User: Which surface of this bacterial DUF615 domain-containing protein does my 90-residue minibinder cover?

Target: MRDDHGPDDESRQPEELKKSKTMRKKEMLELQKLGERLIDLPASYLKKSGIPGELLEAVLAAKKISTFGARKRQRQYIGAIMREVDPDLIRRTLDEFGQTAMK

Starting binder: MSEKIRTLYRLYRKFLRAVRAADAEGALEVMEQFDEAFDEYFPDFDEVDPETVRAIRELFALYEQALLRLLYIVQKKKKKKKKKKKKKKQ

In silico complex, binder last:
Amino acid sequence: MRDDHGPDDESRQPEELKKSKTMRKKEMLELQKLGERLIDLPASYLKKSGIPGELLEAVLAAKKISTFGARKRQRQYIGAIMREVDPDLIRRTLDEFGQTAMK
Amino acid sequence: MSEKIRTLYRLYRKFLRAVRAADAEGALEVMEQFDEAFDEYFPDFDEVDPETVRAIRELFALYEQALLRLLYIVQKKKKKKKKKKKKKKQ
């Protein structure tokens, strides 16, 4: 029985389902913002960082794309990819760069 | 595949044709049309279902490649303009 474990978690009542929709939207936006932070990293670092190839290509393309409308689509593309990427991998990538940049 | 996604693919193909013809102004016009249609069709992209997001990701990947070709063409034209200016100064 692999159904939702709702009975074990009373905090997941109907009200939490409404918060879950708002939380899901907020979570998707935070994932997009997390992925967007990669755009500011040097390309040489990104290429050796071990992030997934589709994400790497999208980030490298975003660095090259300067028009406002095209950048918005690229950010949404990064966000879509991030929905299937482990965000802790991306947080570690960013943290490790910050440590390197601080010497 | 929804009618909205089919329309976006049609705009992508129009965009790609303009890029392949090195028609930068025409490509930018279609890019604006695509952008307007996408925002009308998916105003809350964060709430779009996973299957639809997958189809849009495929379209985004194709669009990205055409965009990179357009940027290359535009940058190459700028370099030729700058080179001609430097030659006249000499």

Reply: A mostly helical face where nonpolar patches lie among charged side chains. The binder meets it with helices 2 and 3 and their connecting loop. All structures and outcomes here are computed, with no experimental confirmation.

User: Binder helix 3 rests Leu67 against target Ile65 and Ala70, and Leu68 against target Ala61 and Lys64. Does L67N/L68R bind less or more avidly?

Reply: Less avidly, by prediction. Asn67 only grazes target Ile65, and Arg68 target Glu57 and Ala61, suggesting lost nonpolar packing. The starting design remains the parent, which changes only when a variant beats it.

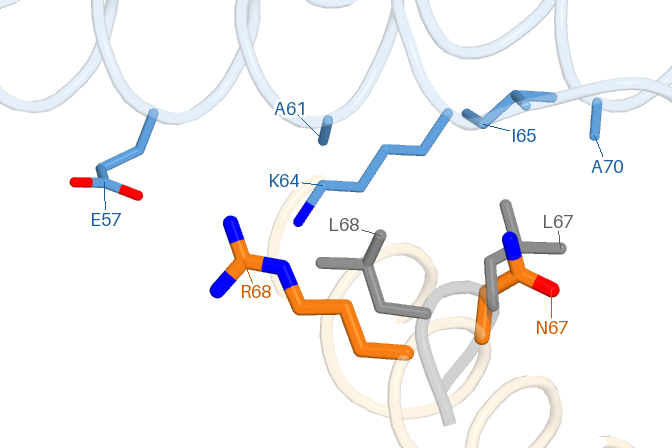
L67N/L68R, with old side chains gray, new ones orange, and target residues, including Ala61 and Ile65, blue. Here and below, any dashes link polar atoms that lie close in one sampled model; the discussion ignores those that don't recur across predictions.

User: In the binder's loop, Phe45 touches target Gln76 and Ala80, with a backbone hydrogen bond to Arg83, while Glu47 touches target Lys25. Is F45K/E47I a downgrade?

Reply: Yes, a large predicted downgrade, with no reliable placement on the target. Losing the aromatic ring may matter, but neither mutation is isolated.

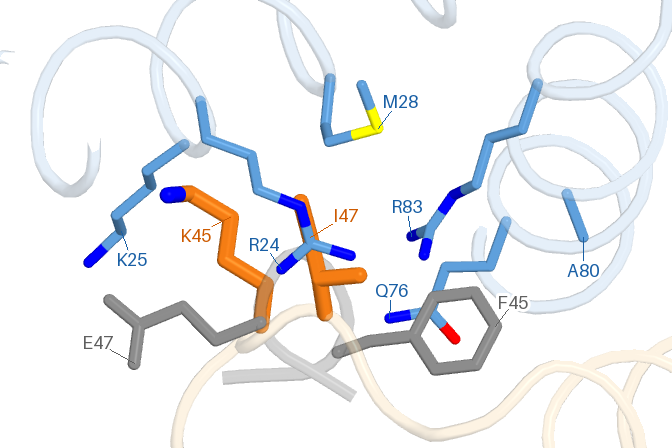
F45K/E47I overlaid on the parent's pose, near target Lys25, Gln76 and Ala80.

User: Arg57, on binder helix 3, forms salt bridges with target Glu54 and Glu84 and lies against Tyr77, Ala80 and Ile81. Does R57F weaken binding?

Reply: Yes, predicted binding is far weaker, and the docking is uncertain. A neutral ring presumably cannot replace arginine's pairing with the glutamates.

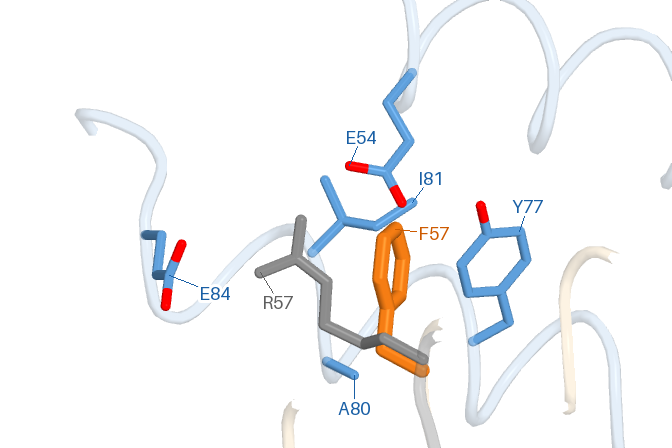
R57F overlaid on the parent's pose, near target Glu54, Tyr77 and Glu84.

User: Met31, on binder helix 2, skims target Thr67 and Ala70. Evaluate M31F/R57W, which also replaces that arginine: better, worse or equivalent?

Reply: Much worse in the prediction, with no dependable binding geometry. The missing salt bridges are again plausible culprits, though M31F may contribute.

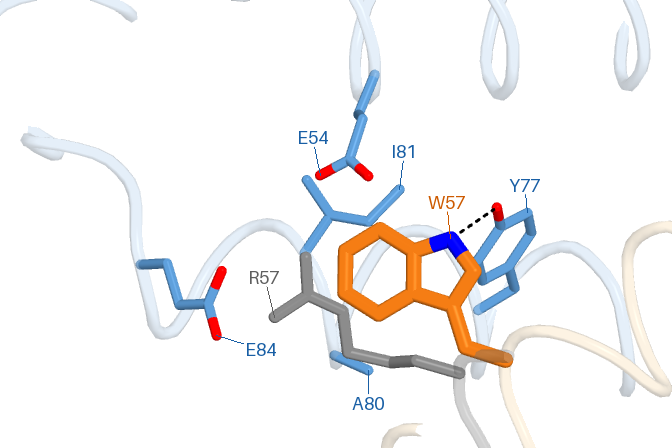
R57W beside target Glu54, Tyr77 and Glu84.

User: Binder Asp35, on helix 2, pairs with target Arg73, and Leu68 covers target Ala61 and Lys64. True or false: D35Q/L68V favors binding.

Reply: False; it is expected to disfavor binding greatly, and no clear pose emerges. Losing the charge, shortening the leucine, or both could be responsible.

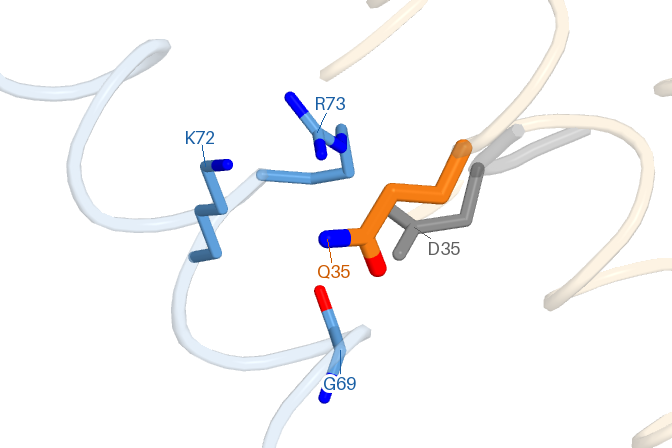
D35Q overlaid on the parent's pose, near target Lys72 and Arg73.

User: The binder's loop residue Phe42 has no consistent target contact. Does F42Y bind less or more avidly?

Reply: Far more avidly, as modelled, so it becomes the parent. Tyr42 has no consistent contact either, but binder Met31 now meets target Phe68 and Ala70, and binder Asp46 meets target Leu29. The effect may be indirect; the contacts don't explain the hydroxyl's role.

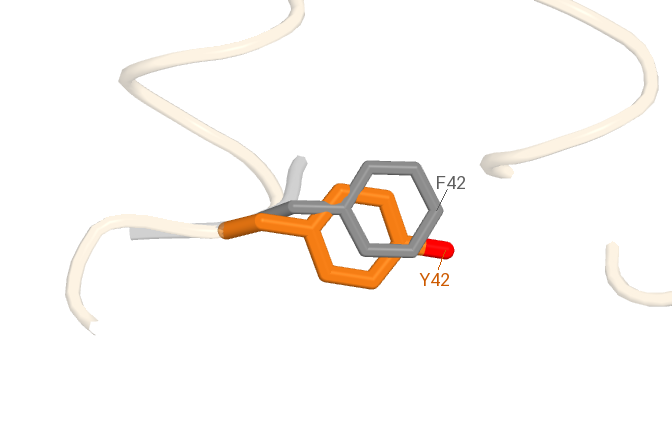
F42Y, with no target residue close enough to draw.

User: Phe60, on binder helix 3, nestles against target Arg73, Gln76 and Tyr77. Should F60M count as a downgrade?

Reply: Yes, a large computed downgrade. Met60 keeps Gln76 and Tyr77 but loses Arg73, and the binder's loop contacts shift. A broad, rigid ring probably fills this site better than a flexible chain.

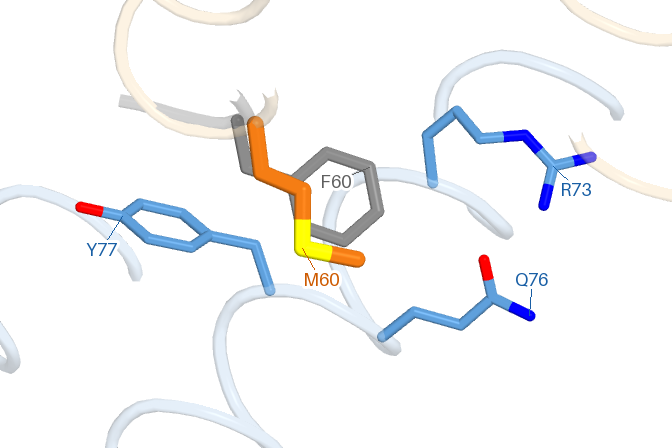
F60M beside target Arg73, Gln76 and Tyr77.

User: Binder Phe38, on helix 2, leans on target Arg73, and Leu71, on helix 3, on target Lys64, Ile65 and Phe68. Does F38I/L71Q make a weaker binder?

Reply: Yes, weaker by prediction. Ile38 still reaches Arg73, while Gln71 keeps Phe68 and hydrogen-bonds to the Lys64 backbone but loses Ile65. That bond apparently cannot offset poorer packing at one or both sites.

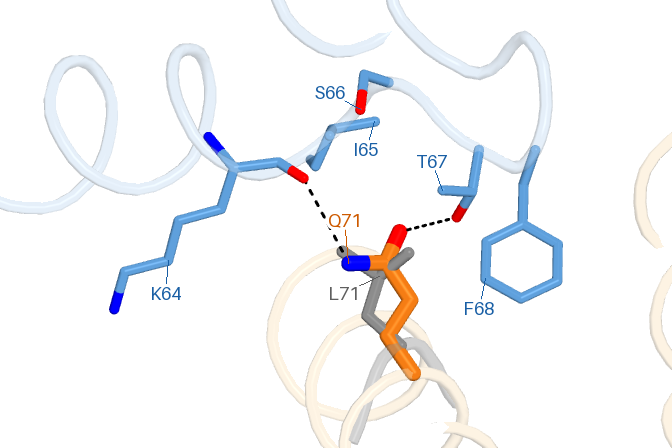
L71Q beside target Lys64, Ile65 and Phe68.

User: Glu64, on binder helix 3, touches target Ala61 and Tyr77 and hydrogen-bonds to Gln74. Evaluate E64Q: better, worse or equivalent?

Reply: A better predicted binder, and the new parent. Gln64 keeps those contacts, and binder Gln65 gains a hydrogen bond to target Glu57. The amide may relieve repulsion from that glutamate while preserving the bond to Gln74.

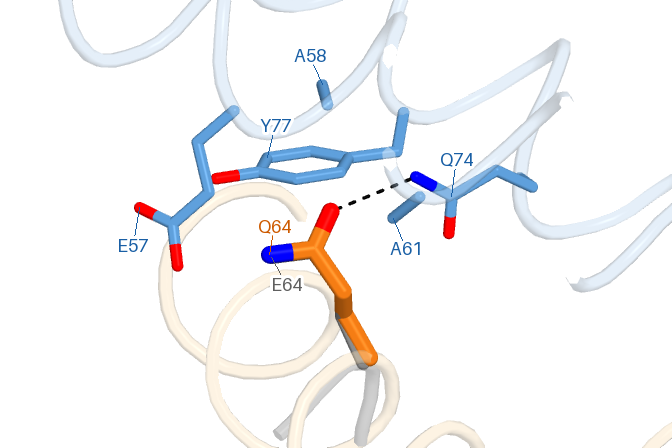
E64Q beside target Glu57, Ala61, Gln74 and Tyr77.

User: True or false: F38L, replacing the binder's ring against target Arg73, favors binding.

Reply: False; predicted binding falls sharply. Leu38 merely brushes target Gln76. Binder Tyr42 gains target Gln32 and Gln76, but binder Asp39 loses its Arg73 salt bridge and Phe45 loses target Gln76 and Arg83. The ring seems to support its neighbors' contacts.

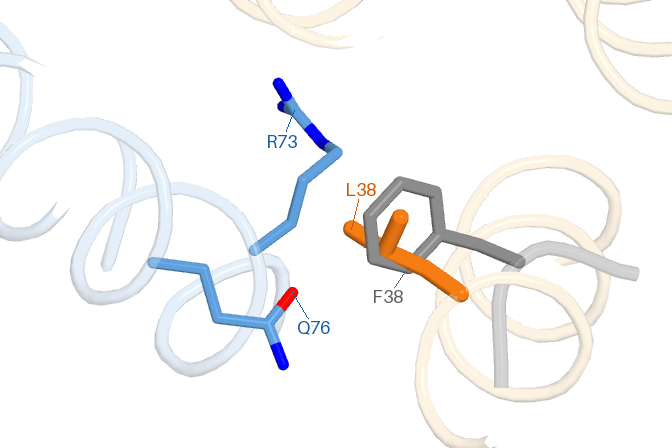
F38L beside target Arg73 and Gln76.

User: Binder Glu47 touches target Lys25, and binder Gln64 hydrogen-bonds to target Gln74. Does E47D/Q64L bind less or more avidly?

Reply: Less avidly, as computed. Asp47 pairs with target Lys21, while Leu64 keeps target Ala61 and Tyr77 but loses Gln74. Leucine's inability to make that hydrogen bond is a likely cost, though the mutations aren't separated.

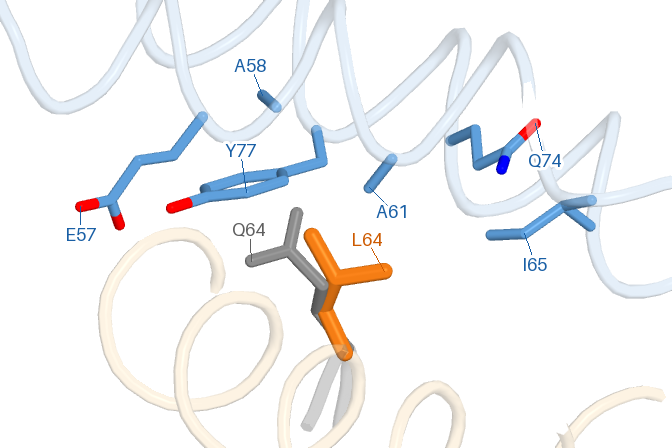
Q64L beside target Ala61, Gln74 and Tyr77.

User: Binder Val74, on helix 3, contacts target Phe68, and Arg57 bridges target Glu54 and Glu84. Is R57M/V74I a downgrade?

Reply: Yes, a steep predicted one. Ile74 still contacts Phe68, but Met57 retains only target Ala80 and Ile81. Nonpolar packing alone appears insufficient at position 57.

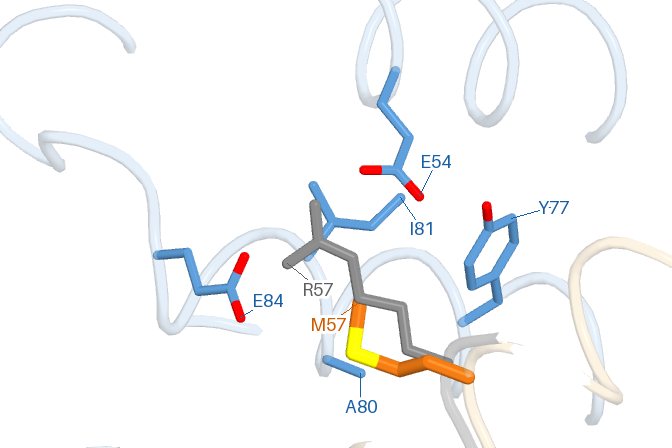
R57M beside target Glu54, Ala80, Ile81 and Glu84.

User: Does R57Y, putting a hydroxyl-bearing ring near those target glutamates, weaken binding?

Reply: Yes, modelled binding is much weaker, without a trustworthy pose. A hydroxyl seems no substitute for positive charge.

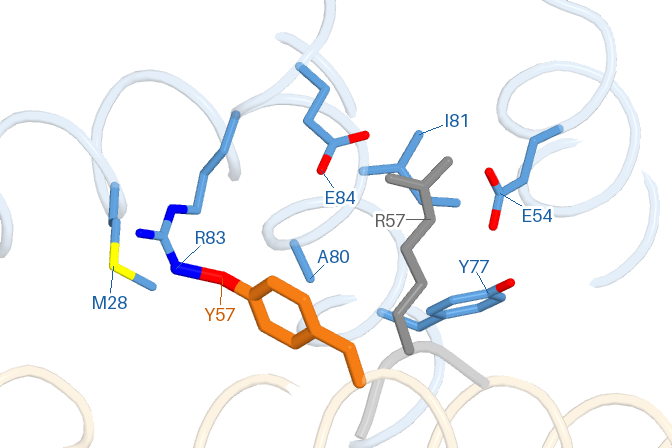
R57Y beside target Glu54, Tyr77 and Glu84.

User: Binder Phe38 rests on target Arg73, and loop residue Asp46 on target Lys25 and Leu29. Evaluate F38Q/D46E: better, worse or equivalent?

Reply: Far worse, by prediction. Gln38 keeps Arg73 and hydrogen-bonds to target Gln76, while Glu46 only skims target Lys25, Met28 and Arg83. Binder Asp39 and Phe45 lose the same contacts as with F38L, which may implicate the missing ring.

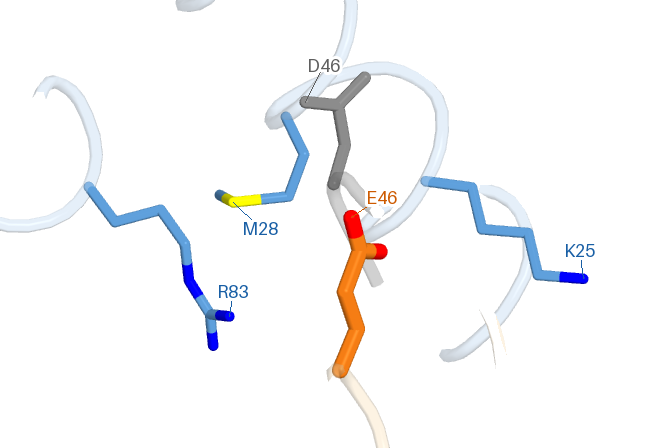
D46E with the parent overlaid on the variant's pose, near target Lys25, Met28 and Arg83.

User: On binder helix 3, Val53 touches target Ala80 and Arg83, and Phe60 target Arg73, Gln76 and Tyr77. True or false: V53H/F60K favors binding.

Reply: False; it is predicted to disfavor binding heavily, leaving the placement unresolved. Both mutations add polarity at packing sites, and lysine may repel Arg73.

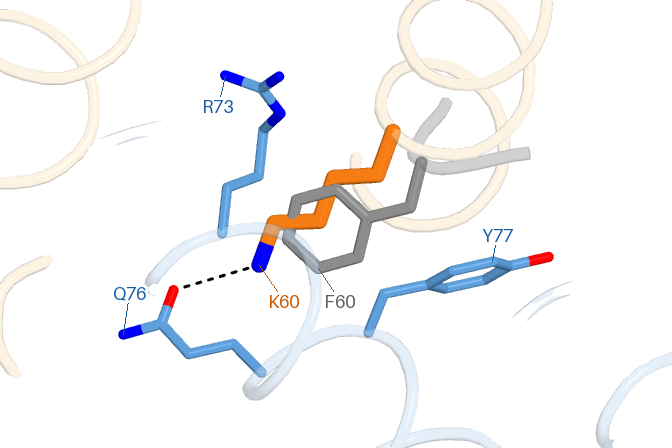
F60K beside target Arg73, Gln76 and Tyr77.

User: In the binder's loop, Asp46 and Glu47 both touch target Lys25, and Asp46 also reaches Leu29. Does D46M/E47L bind less or more avidly?

Reply: More avidly in the prediction, making it the parent. Met46 spreads across target Lys25, Met28, Leu29 and Gln32, Leu47 meets target Lys21 and Lys25, and binder Val48 gains a backbone hydrogen bond to target Arg83. Together they probably bury more nonpolar surface, including the lysines' hydrocarbon stems.

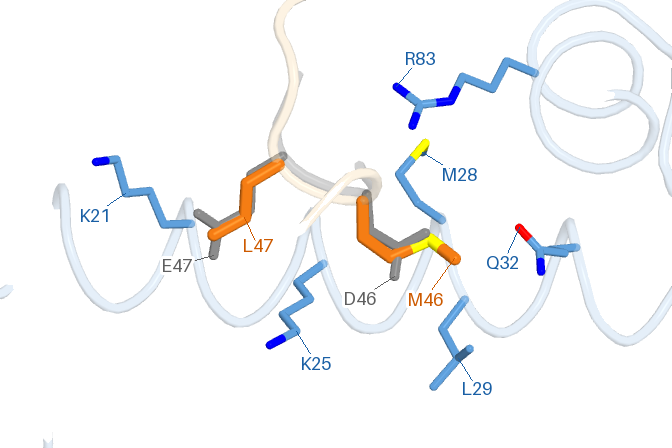
D46M/E47L beside target Lys21, Lys25, Met28 and Leu29.

User: The binder's own Ala61, on helix 3, touches target Tyr77. Is A61R a downgrade?

Reply: No, essentially a lateral move as computed, so the parent stays. Arg61 also touches Tyr77, and its added length and charge apparently find no new partner.

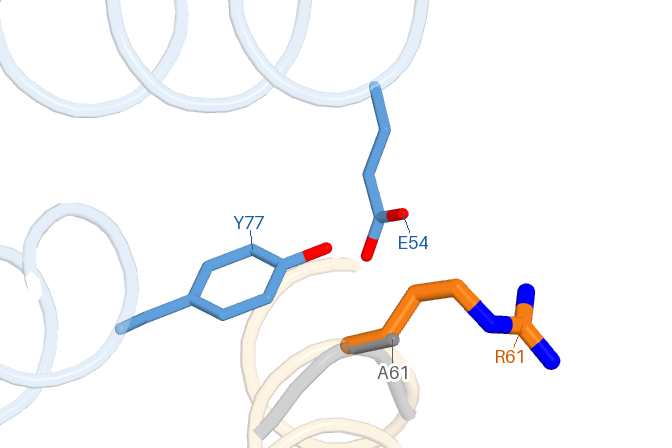
A61R beside target Glu54 and Tyr77.

User: Binder loop residue Asp44 forms a salt bridge with target Lys25, and Leu71 lies against target Lys64 and Phe68. Does D44S/L71K weaken binding?

Reply: Yes, it is expected to bind far more weakly. Ser44 has no stable contact, Lys71 loses Phe68, and binder Phe45 and Met46 shed contacts. The lost charge pair and lost packing could both contribute.

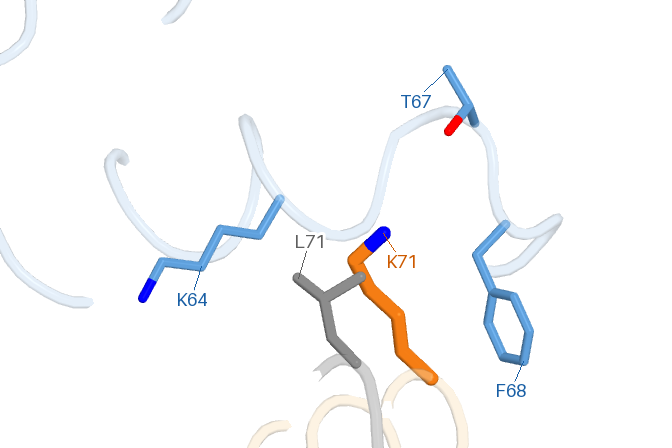
L71K beside target Lys64, Thr67 and Phe68.

User: Which design comes out best?

Reply: The one carrying F42Y/D46M/E47L/E64Q, predicted to bind far better than the start, with a confidently modelled interface: MSEKIRTLYRLYRKFLRAVRAADAEGALEVMEQFDEAFDEYYPDFMLVDPETVRAIRELFALYQQALLRLLYIVQKKKKKKKKKKKKKKQ

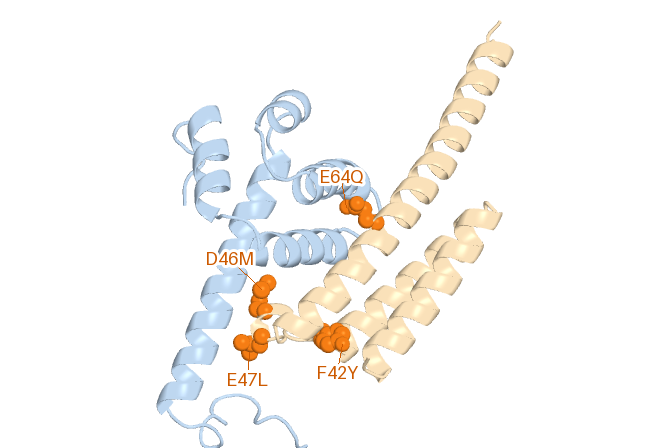
The final complex, with the target pale blue, the binder pale orange and the mutated side chains as orange spheres.

User: What does this target want from a binder?

Reply: The predictions favor binder Arg57 bridging target Glu54 and Glu84, the rings of binder Phe38 and Phe60 against target Arg73, and tyrosine at position 42. At binder position 64 they favor a neutral amide that bonds to target Gln74.

With less certainty about individual positions, they favor acidic binder residues at 35, 39 and 44 for target Arg73, Lys72 and Lys25, nonpolar loop residues at 45 to 47, and leucines at 67, 68 and 71 over the target patch from Ala61 to Ala70. They argue against neutral replacements at 57, removing the rings at 38 or 60, and putting polar side chains in place of those leucines.